The starting design is a 63-residue minibinder that lays three helices against its target, a bacterial four helix bundle protein.

Target sequence: MALQSYRDLEAWQQAMQTVEEIYCLTKMMPKEEQFGLISQMRRAATSVPANIAEGYGRLHRKEYLHHLSIARGSLMELETHLLICLRLNYLGREQSKPAWEAMQQAGKLLGGLIRSLSPDSIRQEPEQYLAEPNP

Starting binder sequence: MDLRDLSPPALTVIELFAALLGGEDVSYEAREEIEEALDGMSREDLRKLADFLSEYRERFEAS

Predicted structure:
């Protein structure tokens, strides 16, 4: 299937799912956090698909990878926010599980997208590794 | 926010975060280090860390 838009990217689709889960989850948090952790988490969450889309629109691979790095960092920020919420007892582990799983899947897909755009330094031929005898 | 106000565990998290924004790959084991760092932090330090990460990302996006 040929890509026609950033909306065809699985990484973008899963990042959008993550946004949905975070908005639902943050409704359960104390209202005192409305302009603190709630706002911070929602902005980090929306930064992920926004940067995937922005990178996709760039002409140069280096610029694409730059935006994907920002998306990846935003996802780590979001993961850290969620762990902080667990430590502060704002959210429970079971309550947070759907959002956490969506974040992990988004991270996996984003990592794959980044690797597919990276120079050959990461990709090695399997025959080279399998054929060489170990010392 | 002044980095001197943050505990050593918080600085570890910030370094991993900056590396990711800069395009470096951060290992699976590094994520477990984040959880351990958070265990050692006070409520005040956790708040400061959350604020710093958000501010840093937004500045990086704007650059």
């Amino acid at each position: 299937m040929a890509l026609q838009s950033y909306r065809d990217l699985e990484a973008w689709q899963q990042a959008m799912q993550t946004v949905e889960e975070i908005y639902c989850l943050t409704k359960m948090m104390p209202k005192e956090e409305q302009f603190g952790l709630i706002s911070q988490m929602r902005r980090a969450a929306t930064s992920v698909p926004a940067n995937i889309a922005e990178g996709y629109g760039r002409l140069h691979r280096k610029e694409y990878l730059h935006h994907l790095s920002i998306a990846r960092g935003s996802l780590m920020e979001l993961e850290t926010h969620l762990l902080i919420c667990l430590r502060l007892n704002y959210l429970g582990r079971e309550q947070s599980k759907p959002a956490w799983e969506a974040m992990q899947q988004a991270g996996k897909l984003l990592g794959g997208l980044i690797r597919s755009l990276s120079p050959d330094s990461i990709r090695q031929e399997p025959e080279q590794y399998l054929a060489e005898p170990n010392p | 926010m002044d980095l001197r106000d943050l505990s050593p565990p918080a600085l570890t998290v910030i370094e991993l975060f900056a590396a990711l924004l800069g395009g470096e790959d951060v290992s699976y084991e590094a994520r477990e280090e984040i959880e351990e760092a958070l265990d050692g932090m006070s409520r005040e330090d956790l708040r400061k860390l959350a604020d710093f990460l958000s501010e840093y990302r937004e500045r990086f996006e704007a650059s």

From the binder's first helix, Phe17, Leu20 and Leu21 cover the target surface around Ile70, Gly73 and Met76. Binder Leu38 and Leu46, in the second and third helices, meet a hydrophobic patch formed by target Leu83, Ile84 and Leu88. Salt bridges surround these contacts, including one from binder Arg57 to target Glu77.

All structures and effects here are computed rather than measured, with each effect drawn from a comparison of predicted interfaces. Every candidate is built on and judged against the reference, the best design so far.

Is the E58A candidate predicted to bind the target worse?

Result: No, better. Binder Glu58, in the third helix, forms a salt bridge with target Arg43, whereas alanine has no lasting contact. The contacts do not explain why giving up this pair helps. E58A is carried into the new reference.

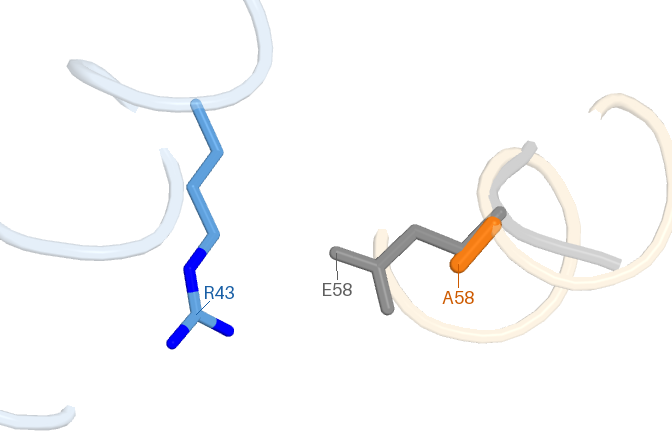
E58A beside target Arg43, with the old side chain in gray, the new one in orange and the target in blue. These views use one predicted model apiece and draw its polar contacts as dashes; the discussion ignores those that don't recur across predictions.

Up, down or flat: how does F17L affect predicted binding?

Result: Down, sharply. In the first helix, binder Phe17 rests on target Gly73, Met76 and Glu77. Leucine instead meets target Glu77 and Thr80, and the binder shifts. Glycine has no side chain and leaves an open surface, which a branched leucine may cover less well than a flat ring.

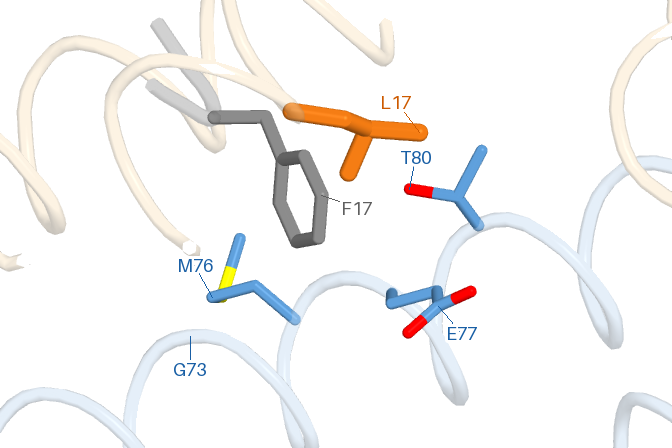
F17L with target Gly73, Met76, Glu77 and Thr80.

Before F17N goes on the order sheet, is it expected to hurt binding?

Result: No, it is essentially neutral, and the reference stays. Asparagine keeps the contact with target Met76 and hydrogen bonds to the backbone of target Gly73. Together with the leucine result, this suggests that engaging that spot matters more than hydrophobicity alone.

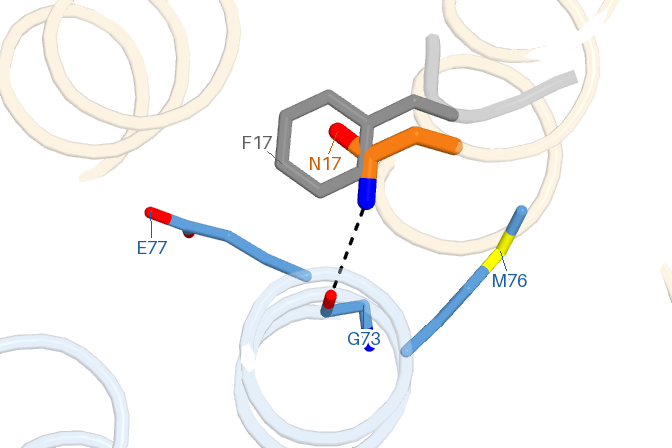
F17N with target Gly73, Met76 and Glu77.

Is the candidate with L20V and E24A expected to bind worse?

Result: No, better. At binder position 20, in the first helix, the shorter valine keeps target Arg72 and Met76 but lets go of Gly73. Loop position 24 only grazes target Arg72, as either glutamate or alanine. Binder Arg31 also regains a hydrogen bond to target Gln104. Neither substitution can be credited alone, and both join the reference.

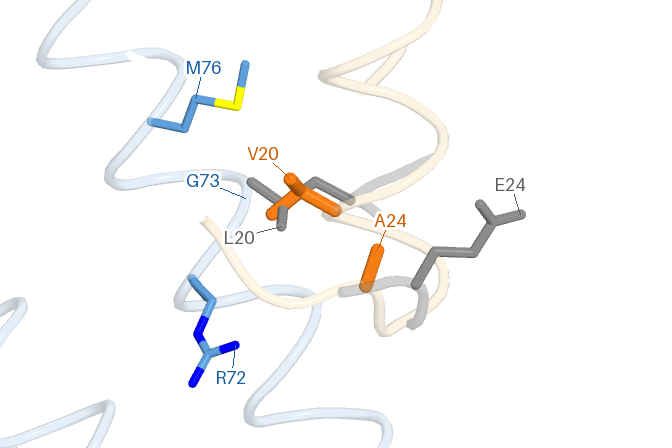
L20V and E24A with target Arg72, Gly73 and Met76.

Does S27D send predicted binding up, down or leave it flat?

Result: Flat. Neither serine nor aspartate at this binder loop position holds a contact with the target, which probably explains why the added charge matters little. The substitution is not kept.

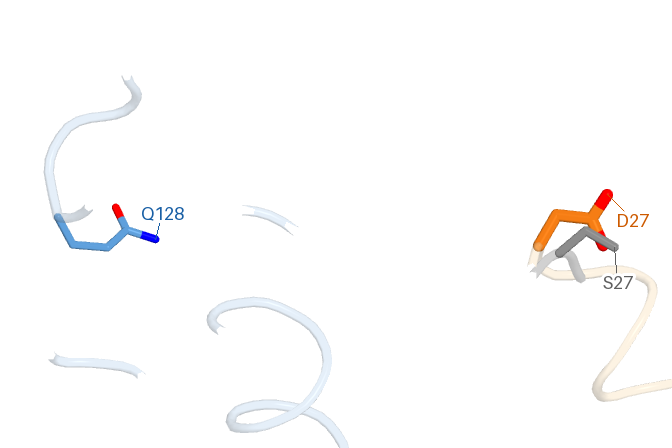
S27D with target Gln128.

Before ordering R47L, should we expect it to hurt binding?

Result: No, it is about neutral. In the third helix, binder Arg47 makes a salt bridge with target Glu33 and a hydrogen bond to target Tyr90. Leucine exchanges these for packing against target Leu37 and Leu88, apparently an even trade. The reference keeps arginine.

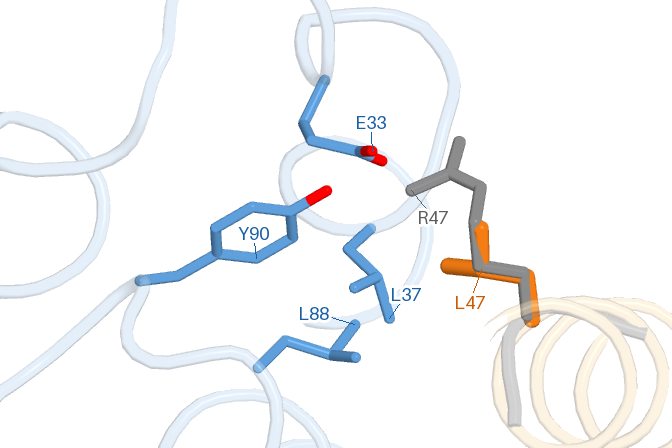
R47L with target Glu33, Leu37, Leu88 and Tyr90.

Are R43P and D51S together predicted to make binding worse?

Result: No, it stays about equal. Proline at binder position 43 leans on target Leu88 as arginine does. Further along the third helix, serine loses the hydrogen bond from binder Asp51 to target Gln40, which seems dispensable. The reference is unchanged.

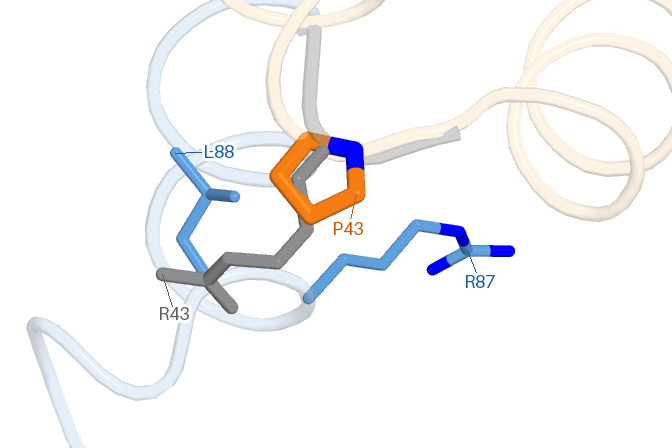
Binder R43P with target Arg87 and Leu88.

Up, down or flat: what do F17Y and L38Q do to modelled binding?

Result: Down, by a wide margin. Tyrosine keeps the contacts of binder Phe17 and adds a hydrogen bond to target Glu77. Glutamine still touches target Arg87 but loses the hold that binder Leu38 has on target Leu83 and Ile84. Uncovering that hydrophobic patch is a plausible cause, though neither substitution is tested alone.

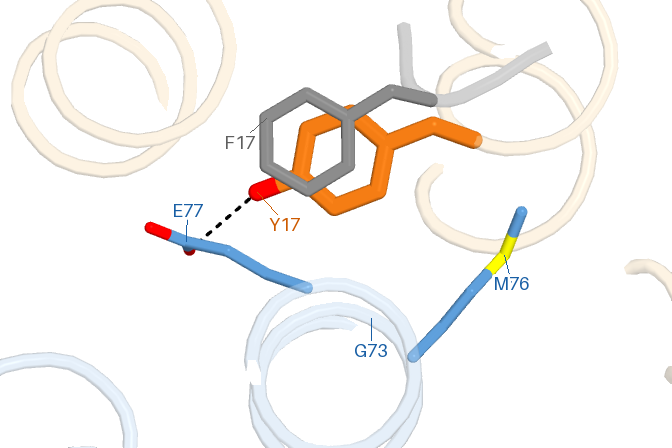
F17Y with target Gly73, Met76 and Glu77.

Before G23H, R43M, R57Y and E61N are ordered as one candidate, are they predicted to hurt?

Result: Yes, badly. The binder can no longer be placed reliably, so its new contacts are unknown. In the reference, binder Gly23 skims target Ser69, and binder Arg43 touches target Leu88. The costlier losses may be the salt bridge from binder Arg57 to target Glu77 and the hydrogen bonds from binder Glu61 to target Ser47 and Asn51.

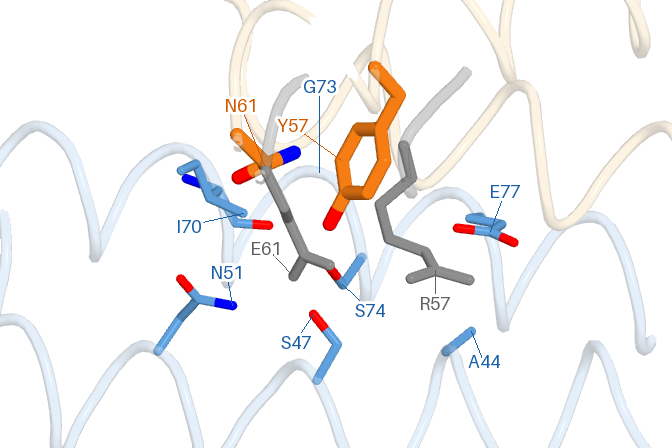
R57Y and E61N, laid onto the earlier design's pose, with target residues including Ser47, Asn51, Ile70, Ser74 and Glu77.

Is the candidate with F17L and R47Y expected to bind worse?

Result: Yes, far worse. No dependable pose emerges here either. The candidate gives up the ring over target Gly73 and the salt bridge to target Glu33. F17L is already damaging alone, so it may be enough to account for the drop.

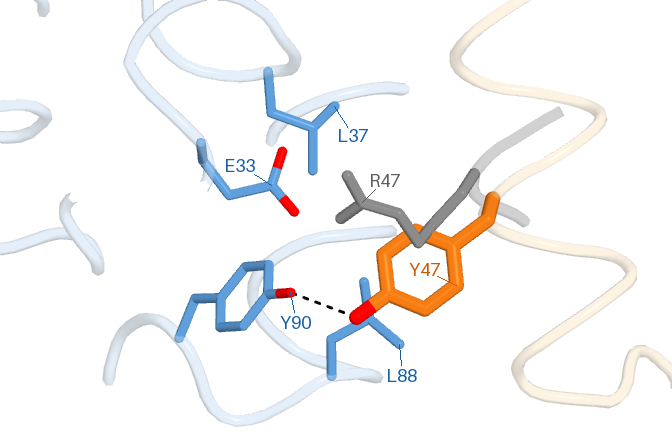
R47Y with target Glu33, Leu37, Leu88 and Tyr90.

With L21A and L53K, is predicted binding up, down or flat?

Result: Down, steeply. Binder Leu21 covers target Ile70 and Gly73, while alanine merely brushes target Ser69. In the third helix, binder Leu53 lies against target Glu77 and Thr80, and lysine trades the threonine for target His81. Lost hydrophobic cover and a charge in a closely packed site could both contribute.

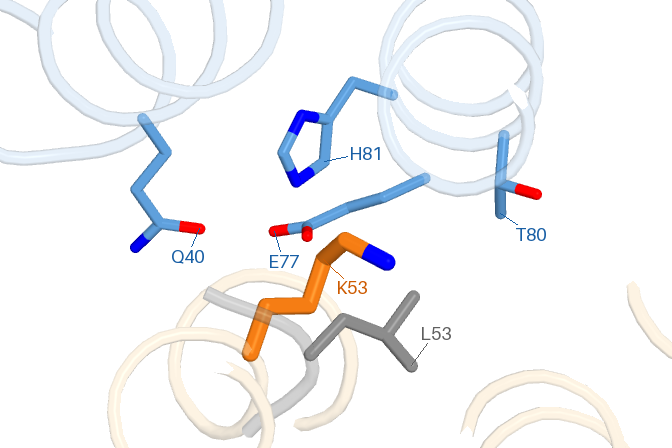
L53K with target Gln40, Glu77, Thr80 and His81.

Before L21M, D25M, A50D and F60V go on the order sheet together, is binding expected to suffer?

Result: Yes, greatly. Binder Met21 keeps target Gly73 but loses Ile70, binder Met25 gives up the loop's salt bridge to target Arg72, and binder Val60 keeps target Ile70 but loses His66. Binder Asp50 presses on target Leu37, His81 and Ile84, which alanine hardly reaches, and hydrogen bonds to the histidine. Burying a carboxylate there may cost more than that bond repays, but the four effects cannot be separated.

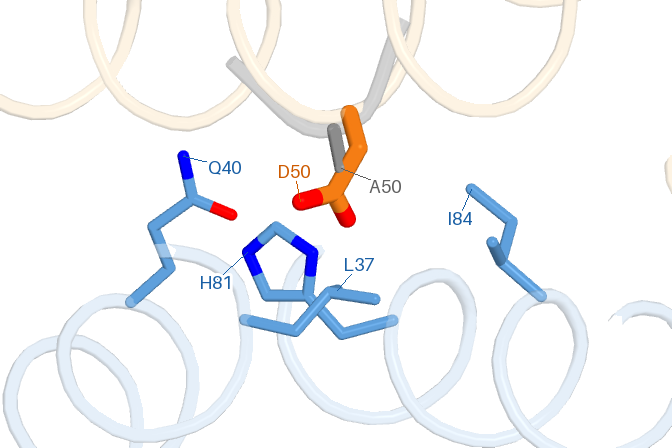
A50D with target Leu37, Gln40, His81 and Ile84.

Is a candidate carrying G23Q, I34H, E35I and R47Y predicted to bind worse?

Result: Yes, much worse. Binder Gln23 gains contacts with target Arg72 and Gln124. Binder Tyr47 replaces a salt bridge with hydrogen bonding and packing around target Glu33. In the second helix, however, histidine loosens position 34's hold on target Met76, and isoleucine at 35 loses target Leu83 and Arg87. These losses may outweigh the new contacts.

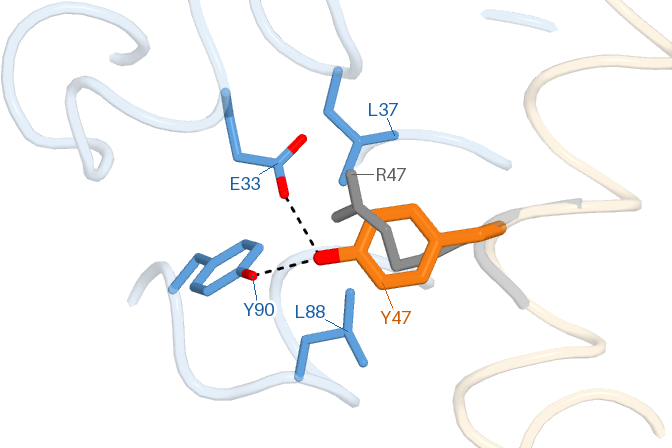
R47Y with target Glu33, Leu37, Leu88 and Tyr90.

Up, down or flat: where do L16I, L21Q, S27L and L53F take computed binding?

Result: Far down. Binder Ile16 and Leu27 both gain packing on target Met76, but glutamine at 21 loses target Ile70 and Gly73. Phenylalanine at 53 keeps target Thr80 while exchanging Glu77 for His81. The extra hydrophobic contacts apparently cannot make up for disturbing binder positions 21 and 53.

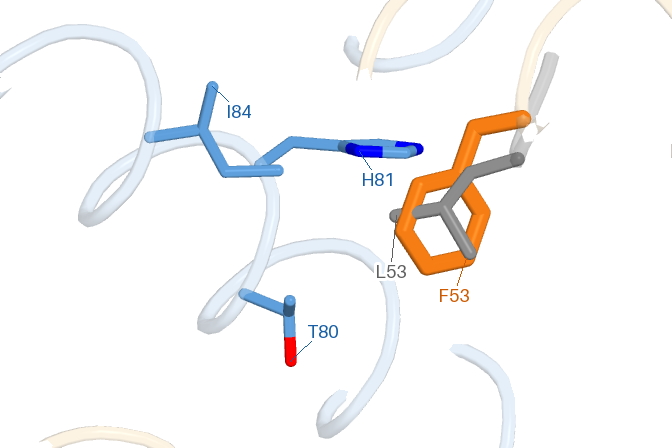
L53F with target Thr80, His81 and Ile84, with the old binder laid onto the new pose.

Before ordering L53Y, should we expect it to harm binding?

Result: Yes, severely. Tyrosine retains leucine's contacts with target Glu77 and Thr80 and adds His81. Further along the helix, though, binder Phe60 loses target His66, and binder Glu61 loses its hydrogen bond to target Asn51. The ring may be too bulky for the third helix to sit as before.

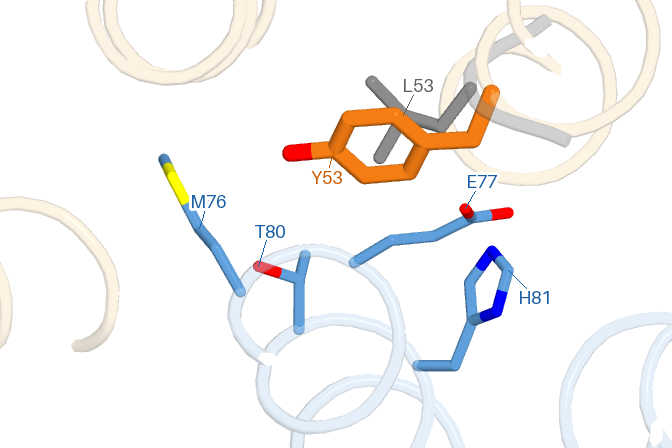
L53Y with target Met76, Glu77, Thr80 and His81.

Is the candidate with L21V and L49A predicted to bind worse?

Result: Yes, worse. Valine at binder position 21 only skims target Ile70 and Gly73, which leucine covers. Alanine at 49 removes a faint contact between the third helix and target Thr80 and Ile84. The shorter reach at 21 seems the likelier cause, although it is not isolated.

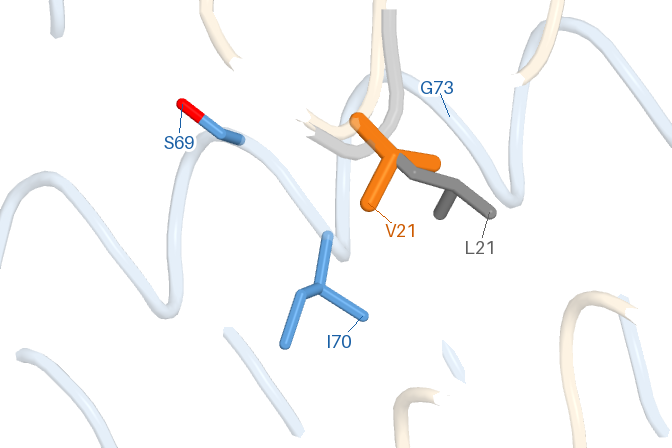
L21V with target Ser69, Ile70 and Gly73.

Up, down or flat: how do L3V, D25E, E35S and D51S affect predicted binding?

Result: Up. Serine at binder position 35 gives up glutamate's packing on target Leu83, keeps the backbone hydrogen bond to target Arg87, and adds hydrogen bonds to target Arg87 and Asn134. Glutamate at 25 loses the salt bridge to target Arg72, which now bonds to the backbone of binder Gly23. Binder position 3 stays out of contact, and binder Ser51 again drops the bond to target Gln40. The new hydrogen bonds may explain the gain, but no single substitution can claim it. All four are kept.

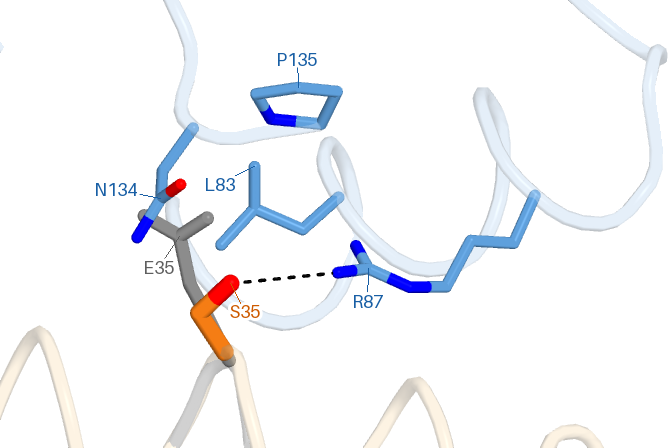
E35S with target Leu83, Arg87, Asn134 and Pro135.

This candidate is the best overall. It carries L3V, L20V, E24A, D25E, E35S, D51S and E58A, has a confidently modelled interface, and is predicted to bind far better than the starting design.

Final binder sequence: MDVRDLSPPALTVIELFAAVLGGAEVSYEAREEISEALDGMSREDLRKLASFLSEYRARFEAS

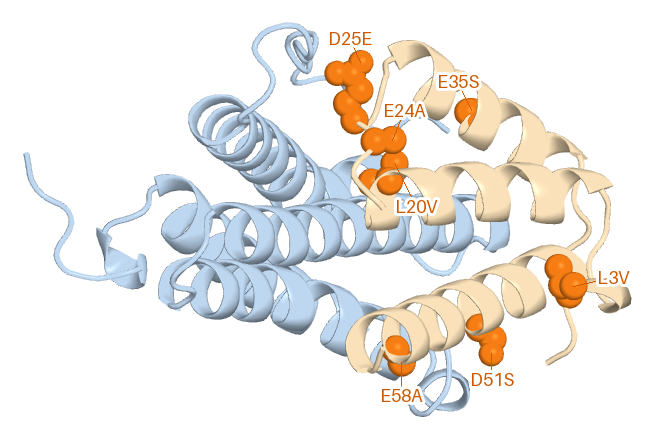
The final complex, with the target in pale blue, the binder in pale orange and the side chains that differ from the start as orange spheres.

The predictions favor a binder that fits closely along the target helix running from Ile70 to Leu88. At binder position 17 they favor a side chain that engages target Gly73 and Met76, as phenylalanine and asparagine do. They favor leucine at binder position 53, against target Glu77 and Thr80. Leucine also looks preferable at binder positions 21 and 38, over target Gly73 and the Leu83 and Ile84 patch, though that evidence comes from combined substitutions.

Around this core, the favored design has valine at 20, isoleucine at 34 and alanine at 58, and it supplies polar partners: binder Arg31 for target Glu79, binder Ser35 and Asp39 for target Arg87, binder Arg57 for target Glu77, and binder Glu61 for target Ser47 and Asn51. Binder positions 27, 43, 47 and 51 tolerate at least some change.

The predictions argue against leucine at binder position 17 and tyrosine at 53. Less directly, they disfavor other rings or a charge at 53, shorter or polar side chains at 21, a polar one at 38 and a buried charge at 50. On this target, preserving the fit of the core appears to matter more than keeping every salt bridge or adding contacts at the edge.